Mutating an antibody Fv against a Bdellovibrio cyclic nucleotide binding protein

The target, a cyclic nucleotide binding protein from Bdellovibrio: MFNSKASKGKKFIDQQVIKLADGEILFREGDLSREMYIVQKGAVEVFKRVDGQTMILSRIDRGSMVGEMSLLESLPRSASAQAVGETTLLMFDPGSFLLKIRRDPTFAFELMKQLSGRIRQTNEKLITLMAAEQFSKNALQEITESSL

The starting Fv, numbered sequentially along each chain: VH: DVQLQESGPSLVKPSQTLSLTCSVTGDEIRSGQWSWIRKFPGNRLEYMGYVNFRGSPTYNPSLKSRISITRDTSKNQYYLDLNSVTTEDTATYYCANYALAYWGQGTLVTVSA VL: DIVLTQSPATLSVTPGNSVSLSCRASQSISNELHWYQQKSHESPRLLIKYASRLMSGIPSRFSGSGSGTDFTLSINSVETEDFGMYFCQQSYKEPLTFGGGTKLEIK

In silico complex, binder last:
Amino acid sequence: MFNSKASKGKKFIDQQVIKLADGEILFREGDLSREMYIVQKGAVEVFKRVDGQTMILSRIDRGSMVGEMSLLESLPRSASAQAVGETTLLMFDPGSFLLKIRRDPTFAFELMKQLSGRIRQTNEKLITLMAAEQFSKNALQEITESSL
Amino acid sequence: DVQLQESGPSLVKPSQTLSLTCSVTGDEIRSGQWSWIRKFPGNRLEYMGYVNFRGSPTYNPSLKSRISITRDTSKNQYYLDLNSVTTEDTATYYCANYALAYWGQGTLVTVSA
Amino acid sequence: DIVLTQSPATLSVTPGNSVSLSCRASQSISNELHWYQQKSHESPRLLIKYASRLMSGIPSRFSGSGSGTDFTLSINSVETEDFGMYFCQQSYKEPLTFGGGTKLEIK
Repeated sequence: MFNSKASKGKKFIDQQVIKLADGEILFREGDLSREMYIVQKGAVEVFKRVDGQTMILSRIDRGSMVGEMSLLESLPRSASAQAVGETTLLMFDPGSFLLKIRRDPTFAFELMKQLSGRIRQTNEKLITLMAAEQFSKNALQEITESSL
Repeated sequence: DVQLQESGPSLVKPSQTLSLTCSVTGDEIRSGQWSWIRKFPGNRLEYMGYVNFRGSPTYNPSLKSRISITRDTSKNQYYLDLNSVTTEDTATYYCANYALAYWGQGTLVTVSA
Repeated sequence: DIVLTQSPATLSVTPGNSVSLSCRASQSISNELHWYQQKSHESPRLLIKYASRLMSGIPSRFSGSGSGTDFTLSINSVETEDFGMYFCQQSYKEPLTFGGGTKLEIK
């Protein structure tokens, strides 16, 4: 149905700038929105709420992406995100994302580098937690053995 | 900097639709999210709803069947329509950004026969 | 809906004295409680975000504290420009809700 020749005179969904005040919600856990964002100014905190408490999962600084999992996987938002300070973001919906990749392949490479870095960070946190768990198990076993 | 201004009728008859416009200057409304709030006689504030970055609204469930919030990015305006009003809808209506940091001056709307 | 109860409804104070305004939430809202001032014929003005973060341009005599369900706005050495209405507002859960307000008036 889409005419590529006629669409040269039409604008696809433009990449748009989003401006958030300090603490303003970008998206909430469970939302069905699929946009991803790149932080241009300020920062974004990713968090979850459990029993009236806020658990901060990560901080996304200038040049980094947020919300990419929902764009790439077509799944509901896995966590909430909010601005830290006055924050400016570039918004990409699926259409503008694909257009950006086609026009600038280095954009895609940078995103893959960020995903790779996040995997490394997650692996190192997991290793740290496993080491702490083993230490706690060893300490508990030592106490138990000392008490007979 | 960012300024908001409500406009619309000050008197609406019962059963009619209350329609208000918020004009925004100093920024593009497509870059933000925008709310409507009202203050009843007796100083009770009610959050009515907002329109997000894509123009999709979210409403207070108490108003869901009667309220519509829309925007026109080419005019840099967003709108409130409240259907089937009664005298209990008499209030001062404010437009504001989502974070509720920038507010319009407010406009009193009286619902009376 | 989360109900915010402000007390007292009216506070009469002589300029120079200090006051505290209370806001209690019907459930825990973590630190997602915000304070607004509204003077006659003006729009609400954001004073404090997230229970205790003072907004730029707000005098340091204003401060906020609390988390969970109990929150306090304090004004040290009230000035004549501080009289008016004060509202708390929660952003923890939609719909966003406001307290009933406290009127600060000259004694």

The structures and outcomes described here are computed predictions, not measurements.

1. With isoleucine in place of heavy Phe53 and lysine in place of heavy Arg54, both in CDR-H2, the modelled interface deteriorates. Lysine preserves the salt bridge to target Glu35. Isoleucine keeps target Ile18 and Met91 and adds Tyr37, but loses Leu20, Leu26 and a backbone hydrogen bond to Gln16, making it the likelier cause.

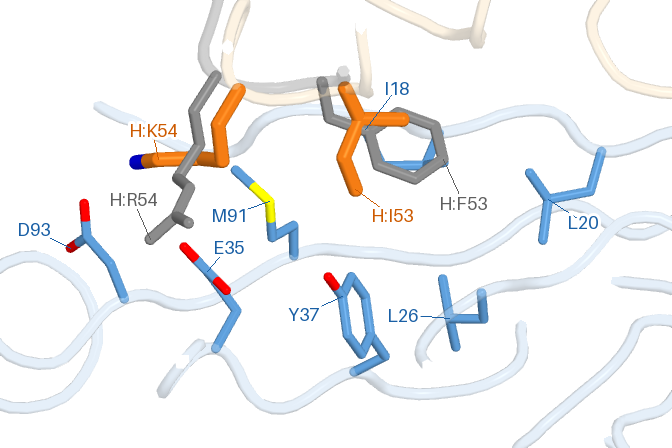
Heavy Phe53 to isoleucine and Arg54 to lysine near target Ile18, Glu35 and Met91, with old side chains gray, new ones orange and target residues blue. The close-ups each come from a single predicted structure, whose polar contacts are dashed; the text follows the consensus of the predictions, so the two can differ.

2. Leucine in place of heavy Phe53, alone, makes the modelled interface deteriorate sharply. The ring lies against target Ile18, Leu20, Leu26 and Met91, whereas leucine reaches only Ile18 and Tyr37 and loses the Gln16 hydrogen bond. This patch seems to need aromatic breadth as well as hydrophobicity.

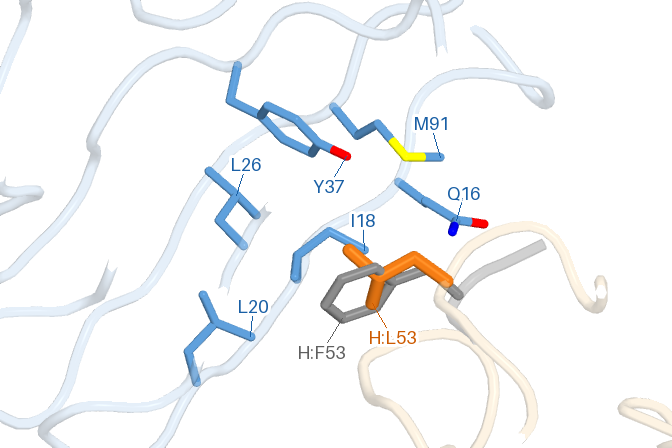
Heavy Phe53 to leucine, among target Ile18, Leu20, Tyr37 and Met91.

3. Lysine in place of heavy Arg54 returns with arginine in place of heavy Tyr98, in CDR-H3, and the modelled interface improves. Both enter the parent, the design on which subsequent mutations are made. Lysine still pairs with target Glu35. Arginine gives up tyrosine's packing on target Glu24 and hydrogen bond to Arg28, while light Glu32 gains a salt bridge to that same Arg28. The new pairing may help, but neither mutation is isolated.

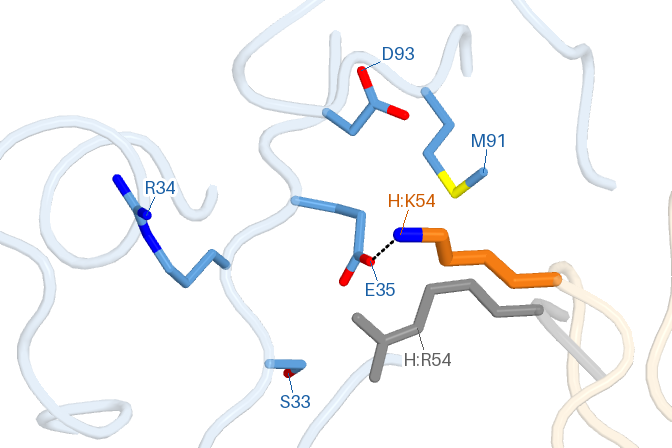
Heavy Arg54 to lysine, beside target Glu35, Met91 and Asp93.

4. Glycine in place of heavy Ala99, in CDR-H3, leaves the modelled interface about the same. Removing the methyl group loosens contact with target Glu24, while heavy Phe53 regains target Leu26. The methyl appears dispensable, though the parent keeps it.

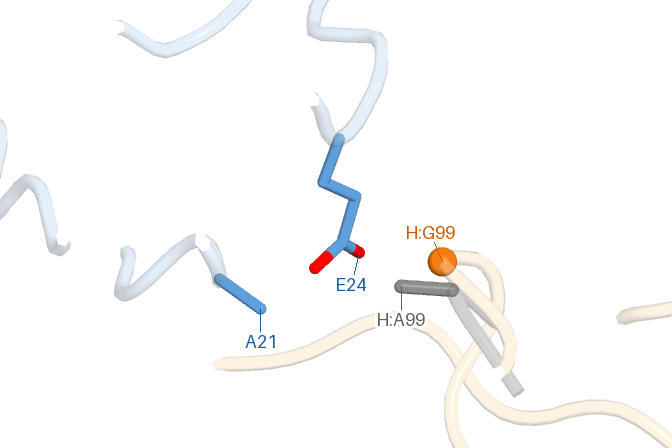
Heavy Ala99 to glycine, near target Ala21 and Glu24.

5. This trial puts histidine in place of heavy Ser31 and valine in place of light Ser28, each in its chain's first CDR; the modelled interface holds steady, and neither is kept. Histidine exchanges a hydrogen bond to the target Val17 backbone for packing on Val17 and Lys19, preserving the main-chain bond to Lys19. Valine settles against target Gly52, without net benefit.

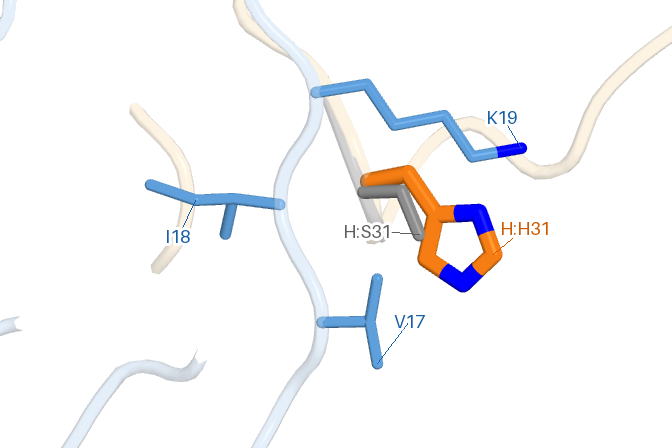
Heavy Ser31 to histidine, alongside target Val17, Ile18 and Lys19.

6. Serine in place of heavy Ala101 and aspartate in place of light Ser30 make little difference to the modelled interface, so the parent stands. The CDR-H3 serine only grazes target Ala21. In CDR-L1, aspartate retains the hydrogen bond to target Thr54 and swaps packing on Arg49 for a salt bridge, which may only repay the cost of desolvating the charges.

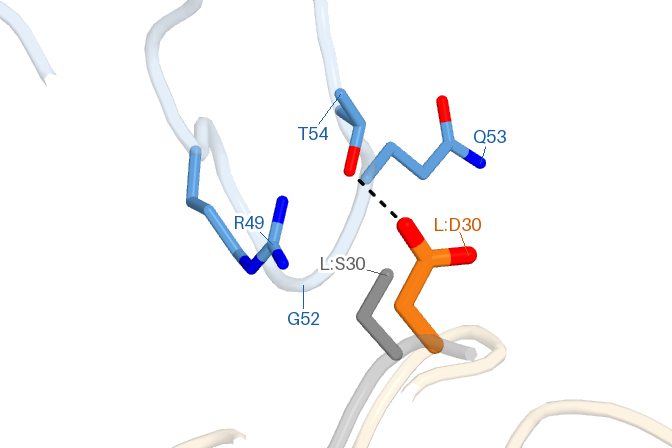
Light Ser30 to aspartate, near target Arg49 and Thr54.

7. With asparagine in place of heavy Gln33, in CDR-H1, and leucine in place of heavy Lys54, the modelled interface deteriorates markedly. Asparagine gains a hydrogen bond to target Glu24, but leucine rests on target Glu35 without balancing its charge. Light Glu32 also loses target Arg28, and light Tyr50 its hydrogen bonds to target Gly23 and Gln82. The missing positive charge is a plausible cause, although either mutation could contribute.

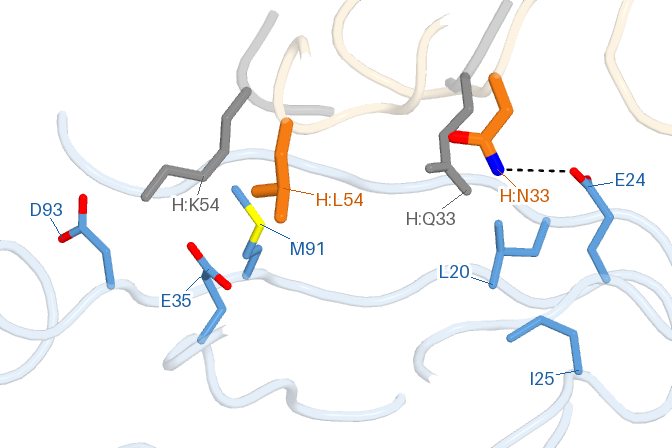
Heavy Gln33 to asparagine and Lys54 to leucine, with target Glu24, Glu35 and Met91.

8. Tryptophan in place of heavy Gly32 improves the modelled interface and joins the parent. Glycine scarcely reaches target Lys19, whereas the indole spreads from CDR-H1 across Lys19, Leu20 and Ala21, apparently filling unused space. Light Glu32 also recovers its packing against target Arg49.

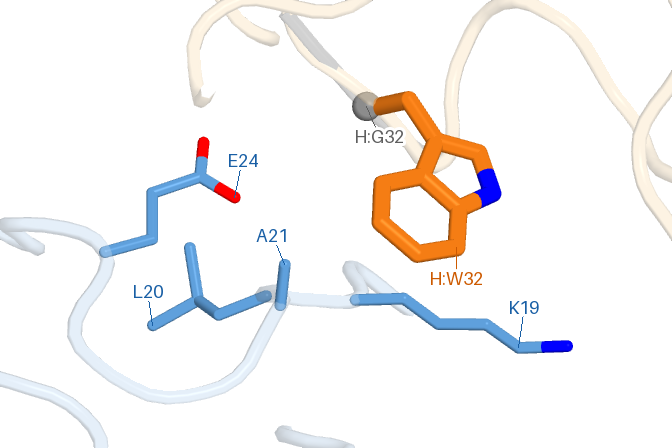
Heavy Gly32 to tryptophan, beside target Lys19, Leu20 and Ala21.

9. Given isoleucine in place of heavy Asp27, the modelled interface deteriorates severely. This CDR-H1 aspartate forms a salt bridge with target Lys19, while isoleucine finds no lasting contact. Heavy Trp32 loses target Leu20 and Ala21 too, suggesting that the charge pair helps seat the loop.

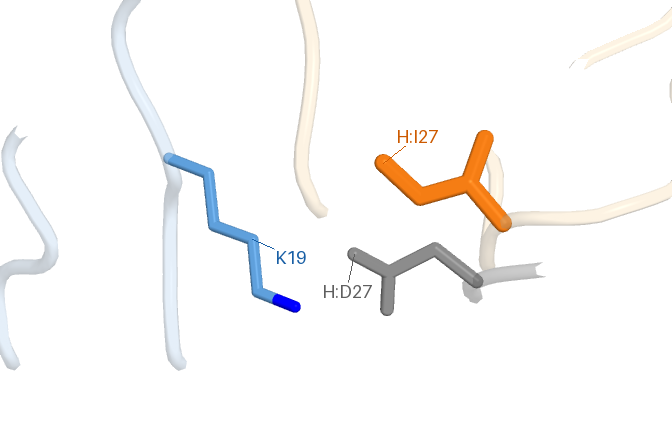
Heavy Asp27 to isoleucine, with target Lys19.

10. Glutamate in place of heavy Trp32 causes a large deterioration in the modelled interface. It touches target Lys19 without forming a salt bridge and misses Leu20 and Ala21, while heavy Ser31 loses its bond to target Val17. Broad packing seems more valuable here than a complementary charge.

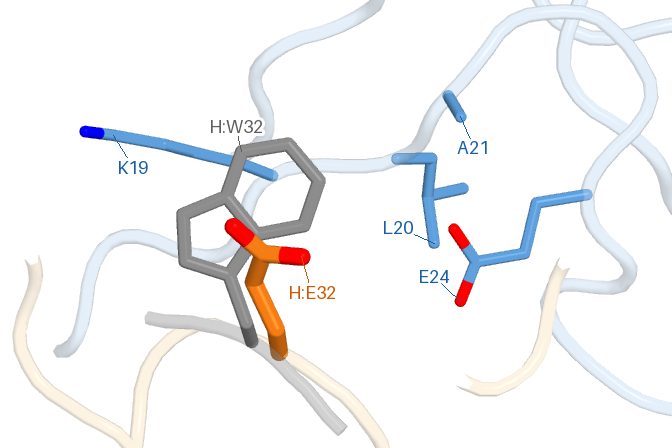
Heavy Trp32 to glutamate, near target Lys19, Leu20 and Ala21.

11. With arginine in place of heavy Tyr102 and tyrosine in place of light Ser30, the modelled interface improves, and both are carried forward. The new ring extends serine's contact with target Arg49 to Gly52, while the CDR-H3 position goes from brushing target Glu86 to no stable contact. Among other shifts, light Lys49 gains a salt bridge to target Asp22. The added packing is an attractive explanation, but arginine could act indirectly.

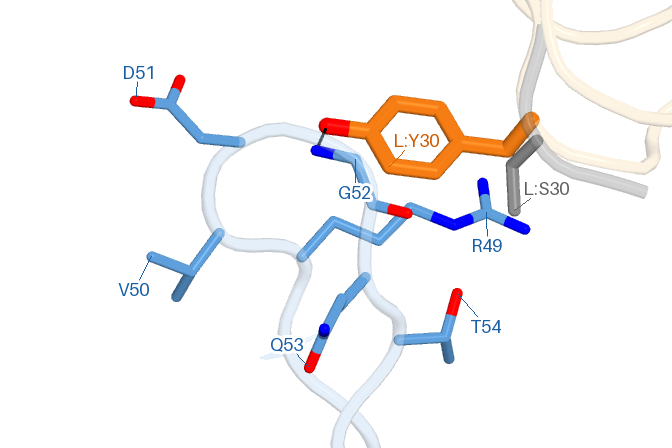
Light Ser30 to tyrosine, beside target Arg49, Gly52 and Thr54.

12. Aspartate in place of light Glu32 and histidine in place of light Tyr50 leave the modelled interface essentially unchanged, and neither is adopted. The shorter CDR-L1 acid holds target Arg49 but releases Arg28, which light Glu94 picks up, perhaps in compensation. In CDR-L2, histidine keeps the packing on target Gly23 and the bond to Gln82, losing the bond to the Gly23 backbone.

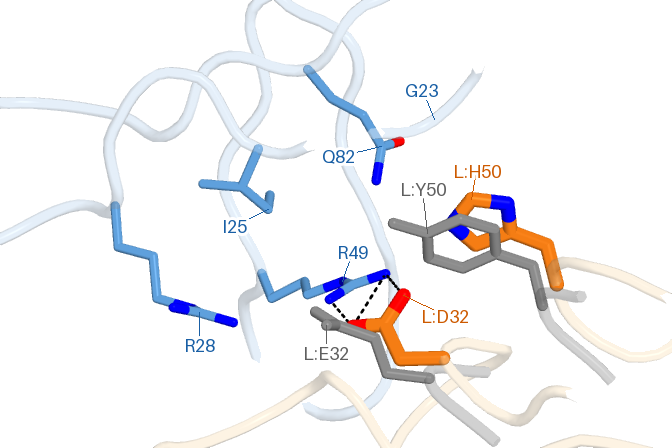
Light Glu32 to aspartate and Tyr50 to histidine, with target Gly23, Arg28, Arg49 and Gln82.

13. When isoleucine goes in place of both heavy Phe53 and light Glu32, the modelled interface deteriorates drastically. The complex cannot be placed reliably, so there are no new contacts to interpret. Removing both the ring on target Ile18, Leu20 and Met91 and the acid bridging target Arg28 and Arg49 may cost two anchors at once.

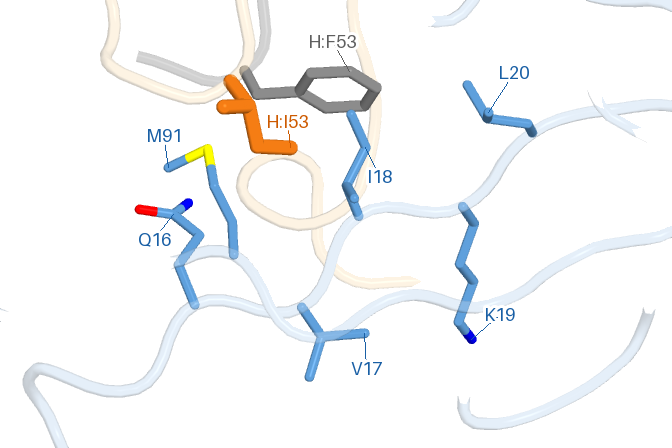
Heavy Phe53 to isoleucine, with target Ile18, Leu20 and Met91.

14. Tyrosine in place of heavy Phe53 and arginine in place of light Tyr50 keep the modelled interface level with the parent, which is retained. Tyrosine stays on target Ile18, trading Leu20 and Met91 for hydrogen bonds to Gln16 and the Lys19 backbone. Arginine exchanges bonds to target Gly23 and Gln82 for a salt bridge to Asp22. The result fits an aromatic preference at heavy position 53.

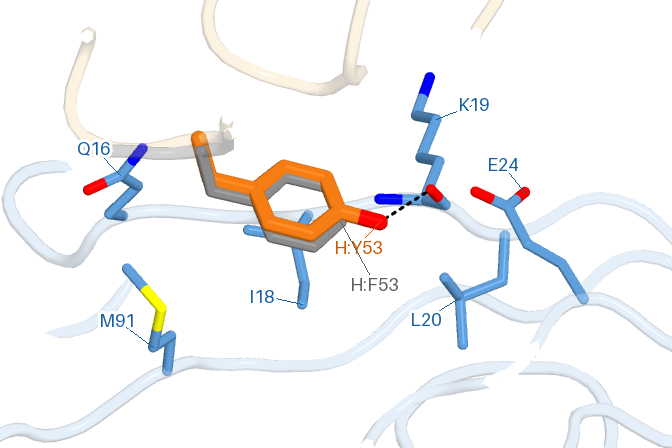
Heavy Phe53 to tyrosine, among target Gln16, Ile18, Lys19 and Met91.

15. With glycine in place of heavy Ser31 and leucine in place of heavy Arg98, the modelled interface deteriorates steeply. Glycine retains only the main-chain bond to target Lys19, and leucine loses arginine's marginal contact with target Glu24. Heavy Phe53 also loses target Leu20, and heavy Lys54 its salt bridge to target Asp93. A looser CDR-H1, the lost CDR-H3 charge or both could be responsible.

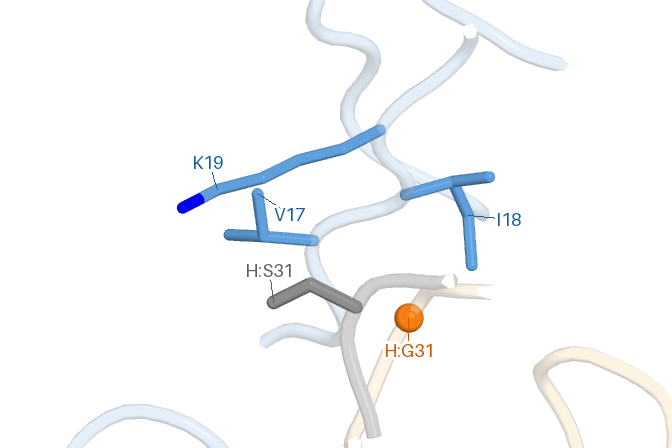
Heavy Ser31 to glycine, alongside target Val17, Ile18 and Lys19.

16. Lysine in place of heavy Arg98 and phenylalanine in place of light Ser91 have no appreciable effect on the modelled interface and are not kept. Lysine skims target Glu24 as arginine does. The CDR-L3 residue bonds to target Arg28 through its backbone, which probably explains its tolerance of a different side chain.

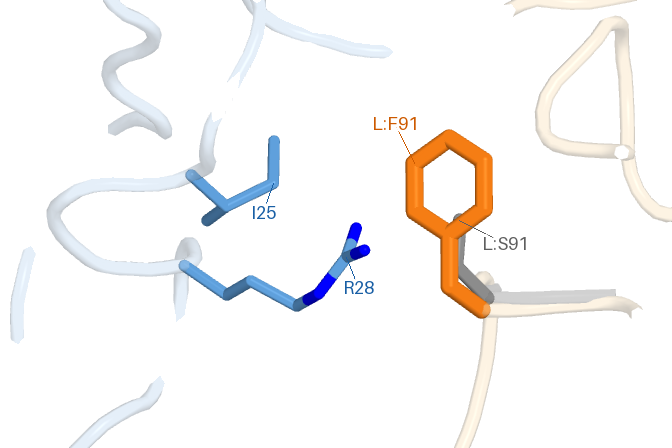
Light Ser91 to phenylalanine, near target Ile25 and Arg28.

17. With lysine in place of light Tyr92, in CDR-L3, the modelled interface stays much as it is, and the parent keeps tyrosine. Both side chains make only glancing contact with target Arg28 and Arg49, so there seems little to gain or lose.

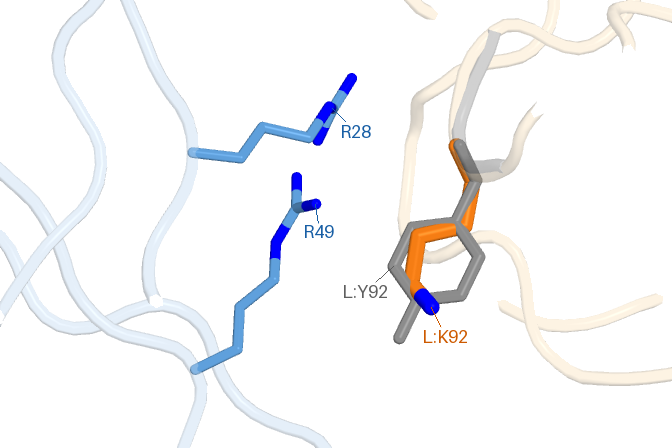
Light Tyr92 to lysine, near target Arg28 and Arg49.

The best design is the parent established in trial 11: VH: DVQLQESGPSLVKPSQTLSLTCSVTGDEIRSWQWSWIRKFPGNRLEYMGYVNFKGSPTYNPSLKSRISITRDTSKNQYYLDLNSVTTEDTATYYCANRALARWGQGTLVTVSA VL: DIVLTQSPATLSVTPGNSVSLSCRASQSIYNELHWYQQKSHESPRLLIKYASRLMSGIPSRFSGSGSGTDFTLSINSVETEDFGMYFCQQSYKEPLTFGGGTKLEIK

It carries heavy Trp32, Lys54, Arg98 and Arg102, together with light Tyr30. Its interface is confidently predicted and greatly improved over the starting model.

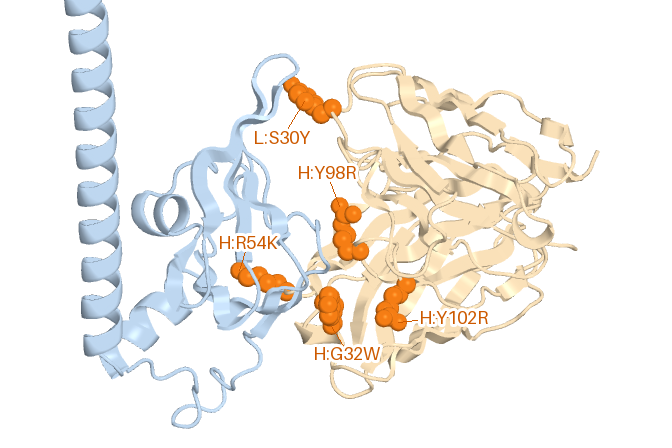
The whole final complex, with the target pale blue, the binder pale orange and side chains that differ from the start as orange spheres.

The predictions favor a heavy chain that grips the target strand from Val17 to Leu20. That means an acid at heavy 27 for target Lys19, tryptophan at heavy 32 across Lys19 and Leu20, and an aromatic ring at heavy 53 on the patch around Ile18. Heavy 31 supplies a backbone hydrogen bond, with serine or histidine tolerated. Paired mutations suggest, less firmly, keeping positive charges at heavy 54, facing target Glu35 and Asp93, and at heavy 98.

On the light chain, the models favor an acid at 32 for target Arg49 and Arg28, possibly tyrosine at 30 against Arg49 and Gly52, and basic or hydrogen-bonding side chains at 49, 50 and 53 around target Asp22 and Gly23. They argue against aliphatic replacements for heavy Phe53, an acid in place of heavy Trp32, and hydrophobic residues in place of the salt-bridging ones.